Researcher: The target is an ASCH domain-containing protein from Heyndrickxia ginsengihumi, and the binder is a nanobody.

Target sequence: MKVISIRQPWVTLIALGEKEYETRSWQVKYRGILGIHASKNIDHKAFRDNAVSTILAKYGIKKAEELPTGVILAVCKLKACLKVEYQNDDHAILQTNHLITGKEFAFGDFSVGRYVWQLANVQQLPEMIEAKGKLGLWEYKES

Starting nanobody: QVQLQESGGGLVQAGGSLRLSCAASGNISSNNRNGWYRQAPGKEREFVAAIFSGGSTTYADSVKGRFTISRDNAKNTVYLQMNSLKPEDTAVYYCASGILYYWGQGTQVTVSS

Predicted structure:
């Protein structure tokens, strides 16, 4: 299974359906089933972001230590990988004229030239799978 | 697949106590988080309490000090001990497993004045 590692709280926001677009400096040709792995590395500054903390509070999540790390916690479909062509203070436009605004714009780095991975059909795993994260798009061996 | 079943709801006078139980058909400890939510008529579902795989707990401010969440991994069951109940605690109580992926059917709690 192809897997990507994402830092908390962003990976939890994906699992909750609150974040549908993952931003990266690199593109990917792969499409299909994608495992979502919670990195052991935590984005601590993101927990102080007002939009992030407000949404997490709906779920009773206040602190980084309340969230899983070092696990595959969801599976989704990698639907598209789109280049950022324009950005201002409140929105971005991707290739194919796809518009990113509001909450999604606040949840990523949409600097021109970066890539947006559109995630679909996110499903939390019934049981989280302990796994060491790797850089980039990596293979998890099921056995 | 995890299936959740709540029990222990009912009618109680203000100042009374109830203990809710949530029995799970799958291993609840592997999903990092188990929680209780409630929904009163005409209101949005709100967070009540959560317990995490490491044993830490968090509570809504409105129930802090009165409610206690606990988990028995051997019985695959999550509990909510509710003390000093108030009419404002009247709601359908739902248990949840994972990050809100699995939900129970709910159990009614009614607190009379």
């Amino acid at each position: 299974m192809k897997v990507i590692s994402i830092r908390q709280p962003w990976v939890t926001l994906i699992a909750l359906g609150e974040k549908e677009y993952e931003t990266r400096s690199w593109q990917v040709k792969y499409r299909g089933i994608l495992g979502i792995h919670a990195s052991k590395n935590i984005d601590h500054k993101a927990f102080r972001d007002n939009a992030v903390s407000t949404i997490l509070a709906k779920y009773g999540i206040k602190k980084a230590e309340e969230l899983p790390t070092g696990v595959i916690l969801a599976v989704c479909k990698l639907k598209a990988c789109l280049k950022v062509e324009y950005q201002n203070d409140d929105h971005a436009i991707l290739q194919t004229n796809h518009l990113i605004t509001g909450k999604e714009f606040a949840f990523g780095d949409f600097s021109v030239g970066r890539y947006v991975w559109q995630l679909a059909n996110v499903q939390q795993l019934p049981e989280m799978i302990e796994a060491k994260g790797k850089l980039g798009l990596w293979e998890y061996k099921e056995s | 697949q995890v299936q959740l079943q709540e029990s222990g709801g009912g009618l109680v006078q203000a100042g009374g106590s109830l203990r809710l139980s949530c029995a799970a058909s799958g291993n609840i400890s592997s999903n990092n988080r188990n929680g209780w939510y409630r929904q009163a008529p005409g209101k949005e579902r709100e967070f009540v309490a959560a317990i995490f795989s490491g044993g830490s707990t968090t509570y809504a401010d409105s129930v802090k000090g009165r409610f206690t969440i606990s988990r028995d991994n051997a019985k695959n069951t999550v509990y909510l001990q509710m003390n000093s109940l108030k009419p404002e605690d009247t709601a359908v109580y739902y248990c949840a497993s994972g990050i809100l992926y699995y939900w129970g059917q709910g159990t009614q709690v009614t607190v009379s004045s």

Where is the site?

Modeller: Every structure and binding outcome here is computed, not measured. The site takes in the target's helical Thr12 and Leu16, a helix-and-loop stretch from Lys58 to Pro68, and the loop from Val122 to Met128. Numbering is sequential along each chain, with no antibody scheme, and both chains have a Tyr59.

Researcher: Should Ser30Arg + Ile99Leu + Leu100Arg be considered a downgrade from the starting nanobody?

Modeller: Yes, a large predicted downgrade. Originally, Ser30 in CDR1 rests against target Glu127. In CDR3, Ile99 touches target Thr12 and Leu16 and makes a backbone hydrogen bond to Gln124, while Leu100 meets target Tyr59. The variant has no reliable placement, and no single substitution can be blamed.

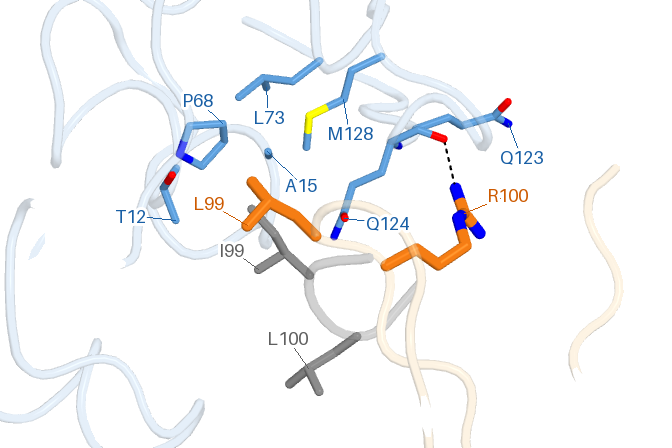
Ile99Leu + Leu100Arg near target Thr12, Pro68, Gln124 and Met128, with old side chains gray, new ones orange and target residues blue. Throughout, dashed lines are the polar contacts of just the one model drawn; some don't hold up in repeat predictions, and the text doesn't count them.

Researcher: Does Asn31Glu retain, exceed or fall short of the starting design's binding?

Modeller: It falls far short in the prediction. Asn31 in CDR1 only grazes target Pro126, Glu127 and Met128. A negative charge might be repelled by Glu127, but the variant's pose is too uncertain to confirm that.

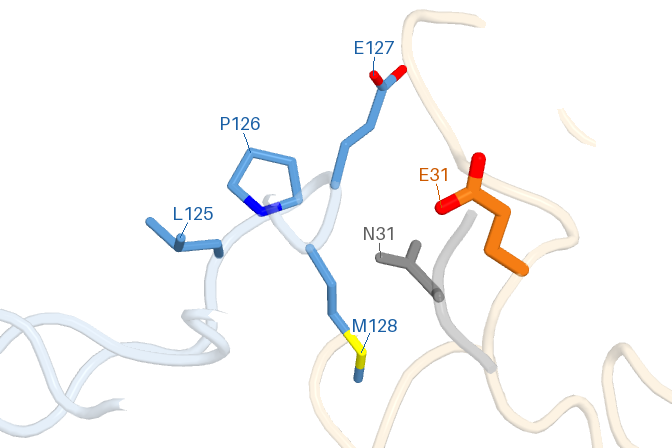
Asn31Glu, laid onto the earlier design's pose, beside target Pro126, Glu127 and Met128.

Researcher: If the nanobody acquires Asn31Trp + Asn32Phe + Phe52Arg, which way does binding move?

Modeller: Sharply downward, the prediction says. Next to the lightly engaged Asn31, binder Asn32 hydrogen-bonds to the target's Glu66 backbone and lies against Pro68 and Met128. Phe52 in CDR2 leans on that same Glu66. A phenylalanine side chain at 32 cannot supply the hydrogen bond, though without a dependable complex the cause stays open.

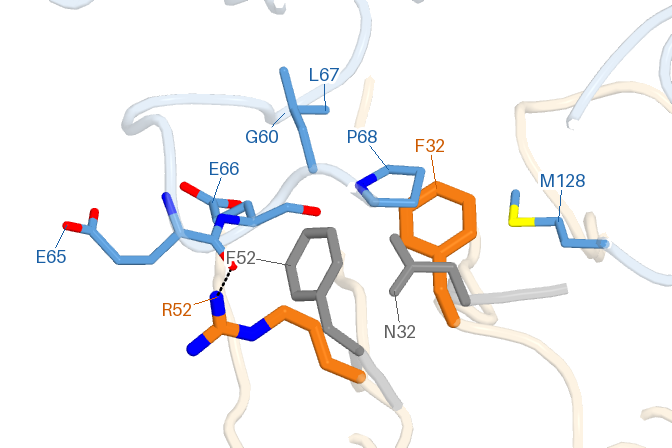
Asn32Phe + Phe52Arg with target Glu65, Glu66, Pro68 and Met128.

Researcher: How would you characterise the effect of Asn27Ser?

Modeller: Very unfavourable: modelled binding suffers badly. Asn27 in CDR1 merely brushes target Glu127, and the serine variant finds no convincing pose. So faint a contact does not explain the loss.

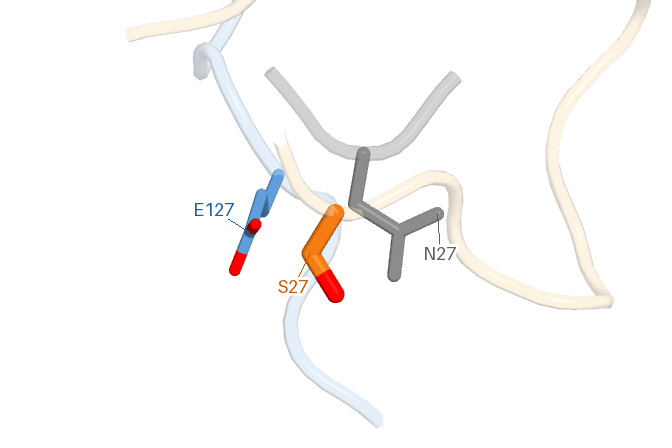
Asn27Ser near target Glu127.

Researcher: What would you anticipate from Asn27Ile?

Modeller: A predicted decline, though a smaller one, again with uncertain placement. Both a small polar and a branched hydrophobic replacement do worse, so asparagine may help shape the loop. The starting nanobody remains the working design.

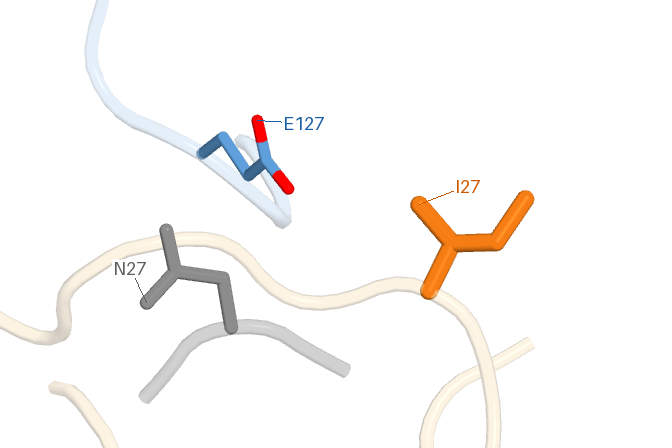
Asn27Ile, laid onto the earlier design's pose, near target Glu127.

Researcher: Is Asn32Tyr + Thr58Asn + Ile99Leu an upgrade or a downgrade?

Modeller: A predicted upgrade, and it becomes the working design. Tyr32 keeps the bond to the target's Glu66 backbone and the contacts with Pro68 and Met128, while its larger side chain also lies against Glu66 and Leu67. In CDR2, where Thr58 only skims the surface, Asn58 hydrogen-bonds to target Glu66 and the Gly60 backbone and rests on Lys62. Leu99 keeps its backbone bond and its contact with target Thr12, trading Leu16 for Gln124 and Met128. This design alone cannot apportion the credit.

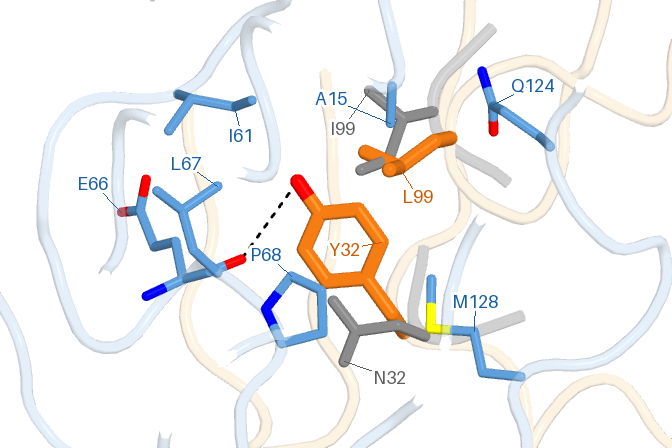
Asn32Tyr + Ile99Leu among target Glu66, Leu67, Pro68, Gln124 and Met128.

Researcher: Should Tyr102Val count as a downgrade from the working design?

Modeller: No, it is computed to be essentially a lateral move, and it is not carried forward. Tyr102 in CDR3 sits against target Pro126, whereas valine makes no lasting contact. That ring contact seems to add little in this design.

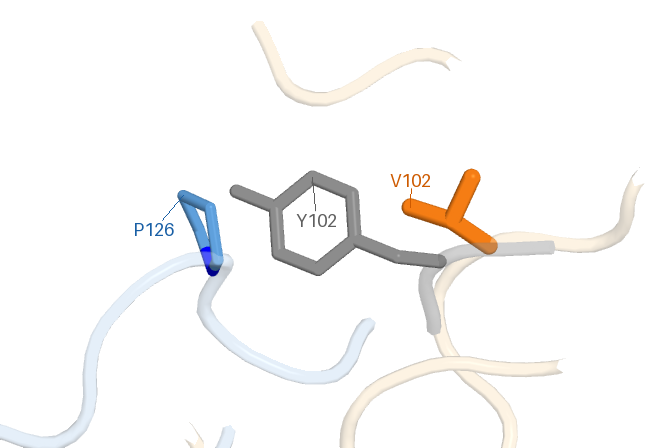
Tyr102Val beside target Pro126.

Researcher: Does Ser56Tyr retain, exceed or fall short of the working design's binding?

Modeller: Its predicted binding falls far short. Ser56 in CDR2 hardly reaches target Glu66. There may be no room for an aromatic ring, but the variant cannot be placed well enough to tell.

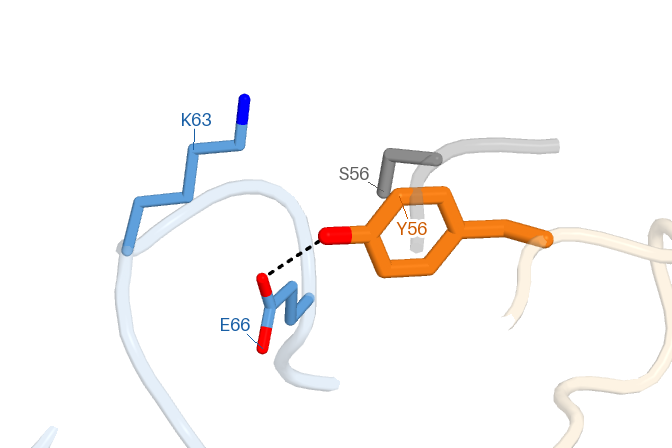
Ser56Tyr near target Lys63 and Glu66.

Researcher: Suppose the binder acquires Tyr59Arg. Where does binding go?

Modeller: Probably nowhere; the prediction stays flat, and tyrosine is kept. This CDR2 residue bonds through its backbone to target Lys62, while arginine only grazes that lysine. Neither the ring nor that bond appears decisive.

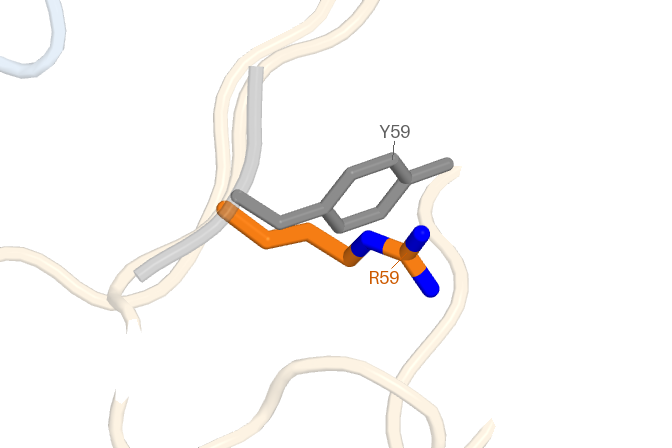
The binder's Tyr59Arg, with no target residue close enough to be drawn.

Researcher: How would you characterise the reversion Tyr32Asn?

Modeller: Unfavourable: computed binding suffers, so Tyr32 stays. Tyrosine engages target Glu66, Leu67, Pro68 and Met128, but asparagine now holds no steady contact, unlike in the starting design. The backbone bond from binder Tyr59 to target Lys62 also goes. This isolates Tyr32 as a contributor, plausibly because it pairs a broad ring for nonpolar surface with a hydrogen-bonding hydroxyl.

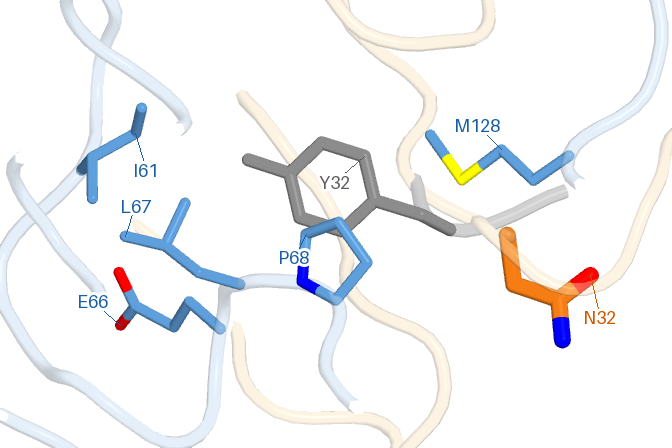
Tyr32Asn with target Glu66, Leu67, Pro68 and Met128.

Researcher: What outcome would you anticipate for Tyr32Gly + Arg33Ser + Phe52Leu?

Modeller: A steep predicted decline, with no trustworthy pose. The design removes the Tyr32 ring, the arginine that bonds to the target's Tyr59 backbone, and the ring resting on target Glu66. Shrinking them together probably strips away too much interface, though their separate costs are unknown.

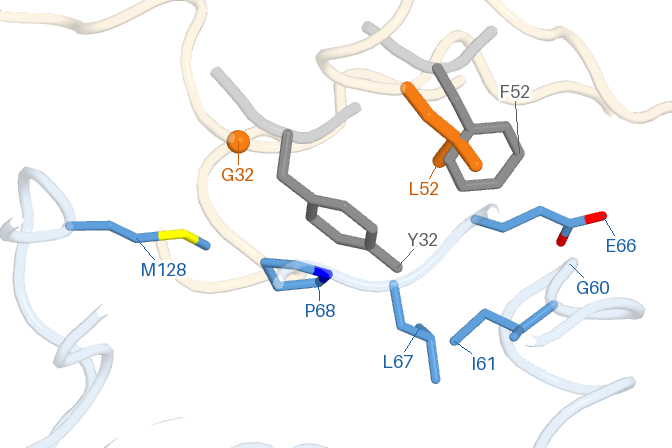
Tyr32Gly + Phe52Leu near target Gly60, Glu66, Pro68 and Met128.

Researcher: For binding, is Leu100Pro an upgrade or a downgrade?

Modeller: A large predicted upgrade, giving a new working design. Proline keeps leucine's contact with target Tyr59 and adds a backbone hydrogen bond to target Gln124. Its neighbours adjust too: Leu99 reaches target Leu16, Tyr101 gains target Gln123 while leaving Pro126, and Tyr102 bonds to the target's Gln124 backbone. Proline restricts backbone rotation, so it may hold CDR3 in a shape that matches this target loop.

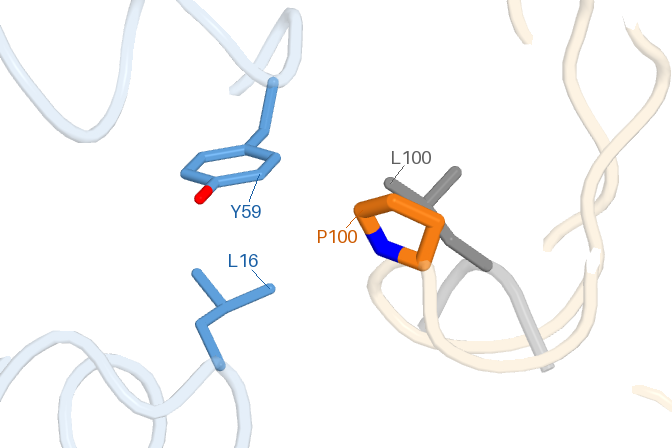
Leu100Pro beside target Leu16 and Tyr59.

Researcher: Should Phe52Lys be considered a downgrade from that design?

Modeller: No, a predicted upgrade, and it joins the working design. Lysine lies against target Glu66 as phenylalanine does, and adds a hydrogen bond to the Glu65 backbone. Binder Leu99 also picks up target Pro68. A flexible, positive side chain plausibly suits this acidic patch, although no salt bridge appears there.

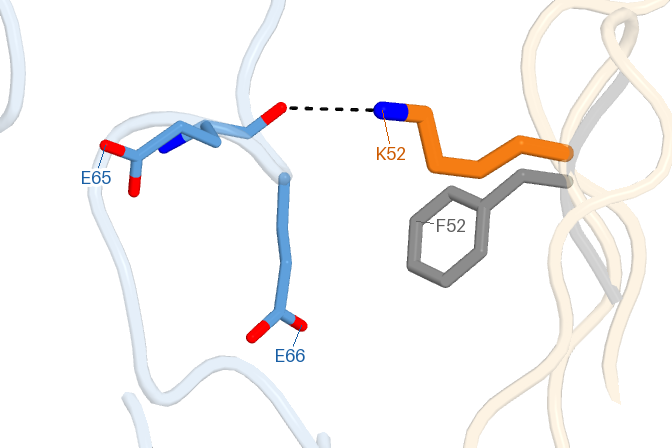
Phe52Lys beside target Glu65 and Glu66.

Researcher: Does Pro100Gly match, exceed or fall short of the working design?

Modeller: It falls far short in modelled binding. Glycine scarcely reaches target Leu16 and Tyr59 and lacks proline's backbone bond to Gln124. Binder Asp61 loses its salt bridge with target Lys62, and Leu99 its packing against target Gln124. Greater flexibility and a missing side chain could both contribute.

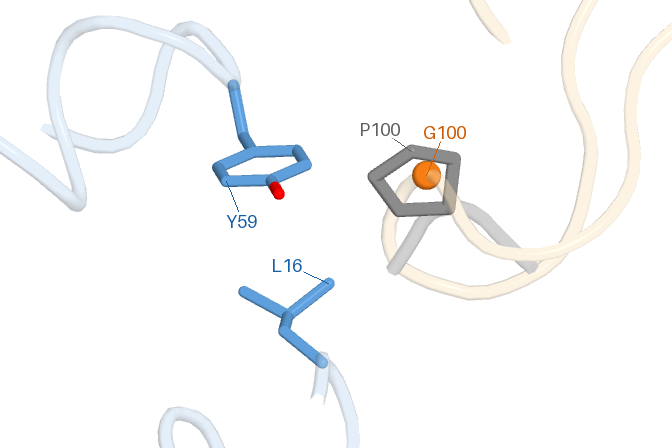
Pro100Gly near target Leu16 and Tyr59.

Researcher: With Pro100Met instead, which direction would binding move?

Modeller: Far downward, by the prediction. Methionine does settle against target Leu16 and Tyr59, yet the backbone bond to Gln124 is absent. Since leucine, glycine and methionine all trail proline, backbone shape seems to matter more here than hydrophobic contact alone.

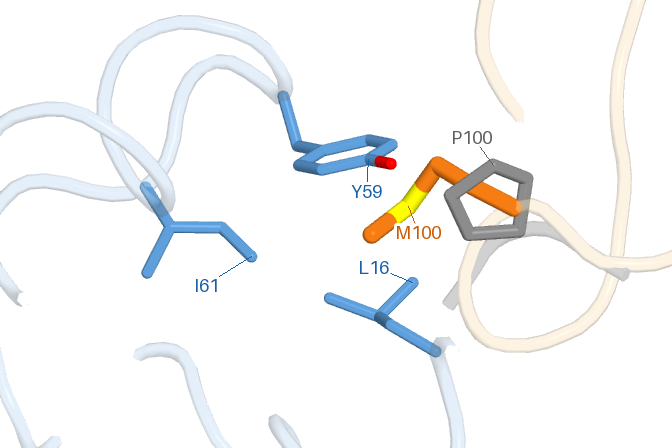
Pro100Met with target Leu16, Tyr59 and Ile61.

Researcher: How would you describe the effect of Tyr102Ser?

Modeller: Strongly unfavourable for predicted binding. Serine gives up both the bond to the target's Gln124 backbone and the contact with Pro126. Binder Tyr32 gains target Leu67, but binder Val2, Asp61 and Leu99 lose their respective links to target Pro126, Lys62 and Thr12. Valine's neutral result comes from a design without that Gln124 bond, so tyrosine may matter more once Pro100 is present, though serine could also simply be the poorer replacement.

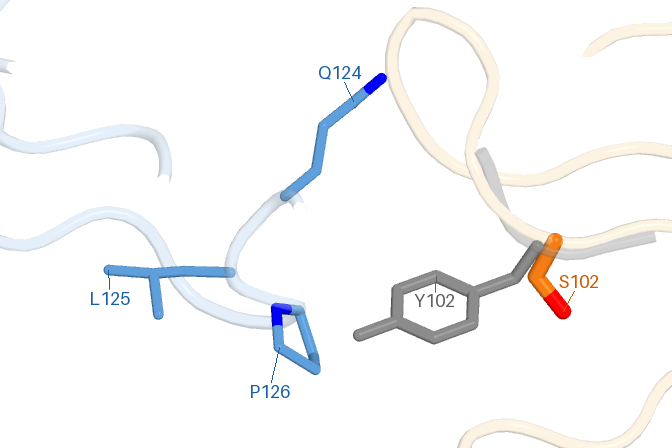
Tyr102Ser beside target Gln124, Leu125 and Pro126.

Researcher: What would you expect from Tyr59Gly + Gly98Asp + Leu99Ile in the binder?

Modeller: A large decline in computed binding. Position 59 loses its faint touch on target Lys62, and Asp98, like glycine, only skims target Gln124, now brushing Pro126 too. Ile99 keeps target Pro68 and Met128 and gains Leu16, but loses Thr12 and Gln124. The hydrogen bonds from binder positions 99, 100 and 102 to target Gln124 all vanish, as does binder Val2's contact with target Pro126. CDR3 may shift out of alignment, but no one substitution can be held responsible.

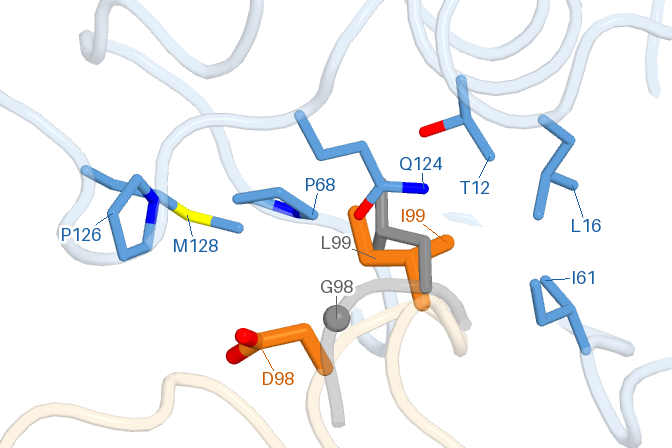
Gly98Asp + Leu99Ile among target Thr12, Leu16, Pro68, Gln124, Pro126 and Met128.

Researcher: Which design comes out best overall?

Modeller: The one carrying Asn32Tyr + Phe52Lys + Thr58Asn + Ile99Leu + Leu100Pro. It is predicted to bind far better than the start, with a confidently modelled interface.

Final sequence: QVQLQESGGGLVQAGGSLRLSCAASGNISSNYRNGWYRQAPGKEREFVAAIKSGGSTNYADSVKGRFTISRDNAKNTVYLQMNSLKPEDTAVYYCASGLPYYWGQGTQVTVSS

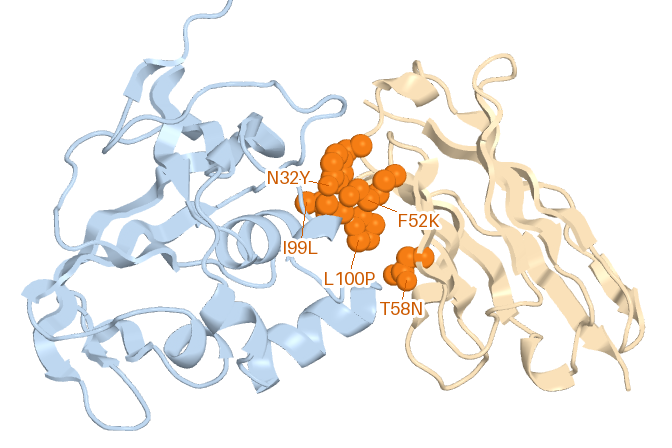
The whole final complex, with the target pale blue, the binder pale orange and side chains that differ from the start as orange spheres.

Researcher: What does this target want from a binder?

Modeller: The predictions favour a CDR3 that hydrogen-bonds to target Gln124 from positions 99, 100 and 102. That means proline at 100 against target Tyr59, tyrosine at 102 against target Pro126, and a hydrophobic residue at 99, here leucine, whose own contribution is not isolated. They also favour tyrosine at 32, spanning target Glu66, Pro68 and Met128, and lysine at 52 beside the target's acidic Glu65 and Glu66.

In support, binder Arg33, Tyr37 and Asn58 bond to the target backbone at Tyr59 and Gly60, binder Phe47 covers those same residues, and binder Asp61 pairs with target Lys62.

The predictions argue against glycine, methionine or leucine at binder position 100, asparagine at 32, and serine at 102 alongside Pro100. They also caution against treating light contact as freedom to substitute: binder position 59 tolerates arginine, but serine or isoleucine at 27, glutamate at 31 and tyrosine at 56 all weaken modelled binding.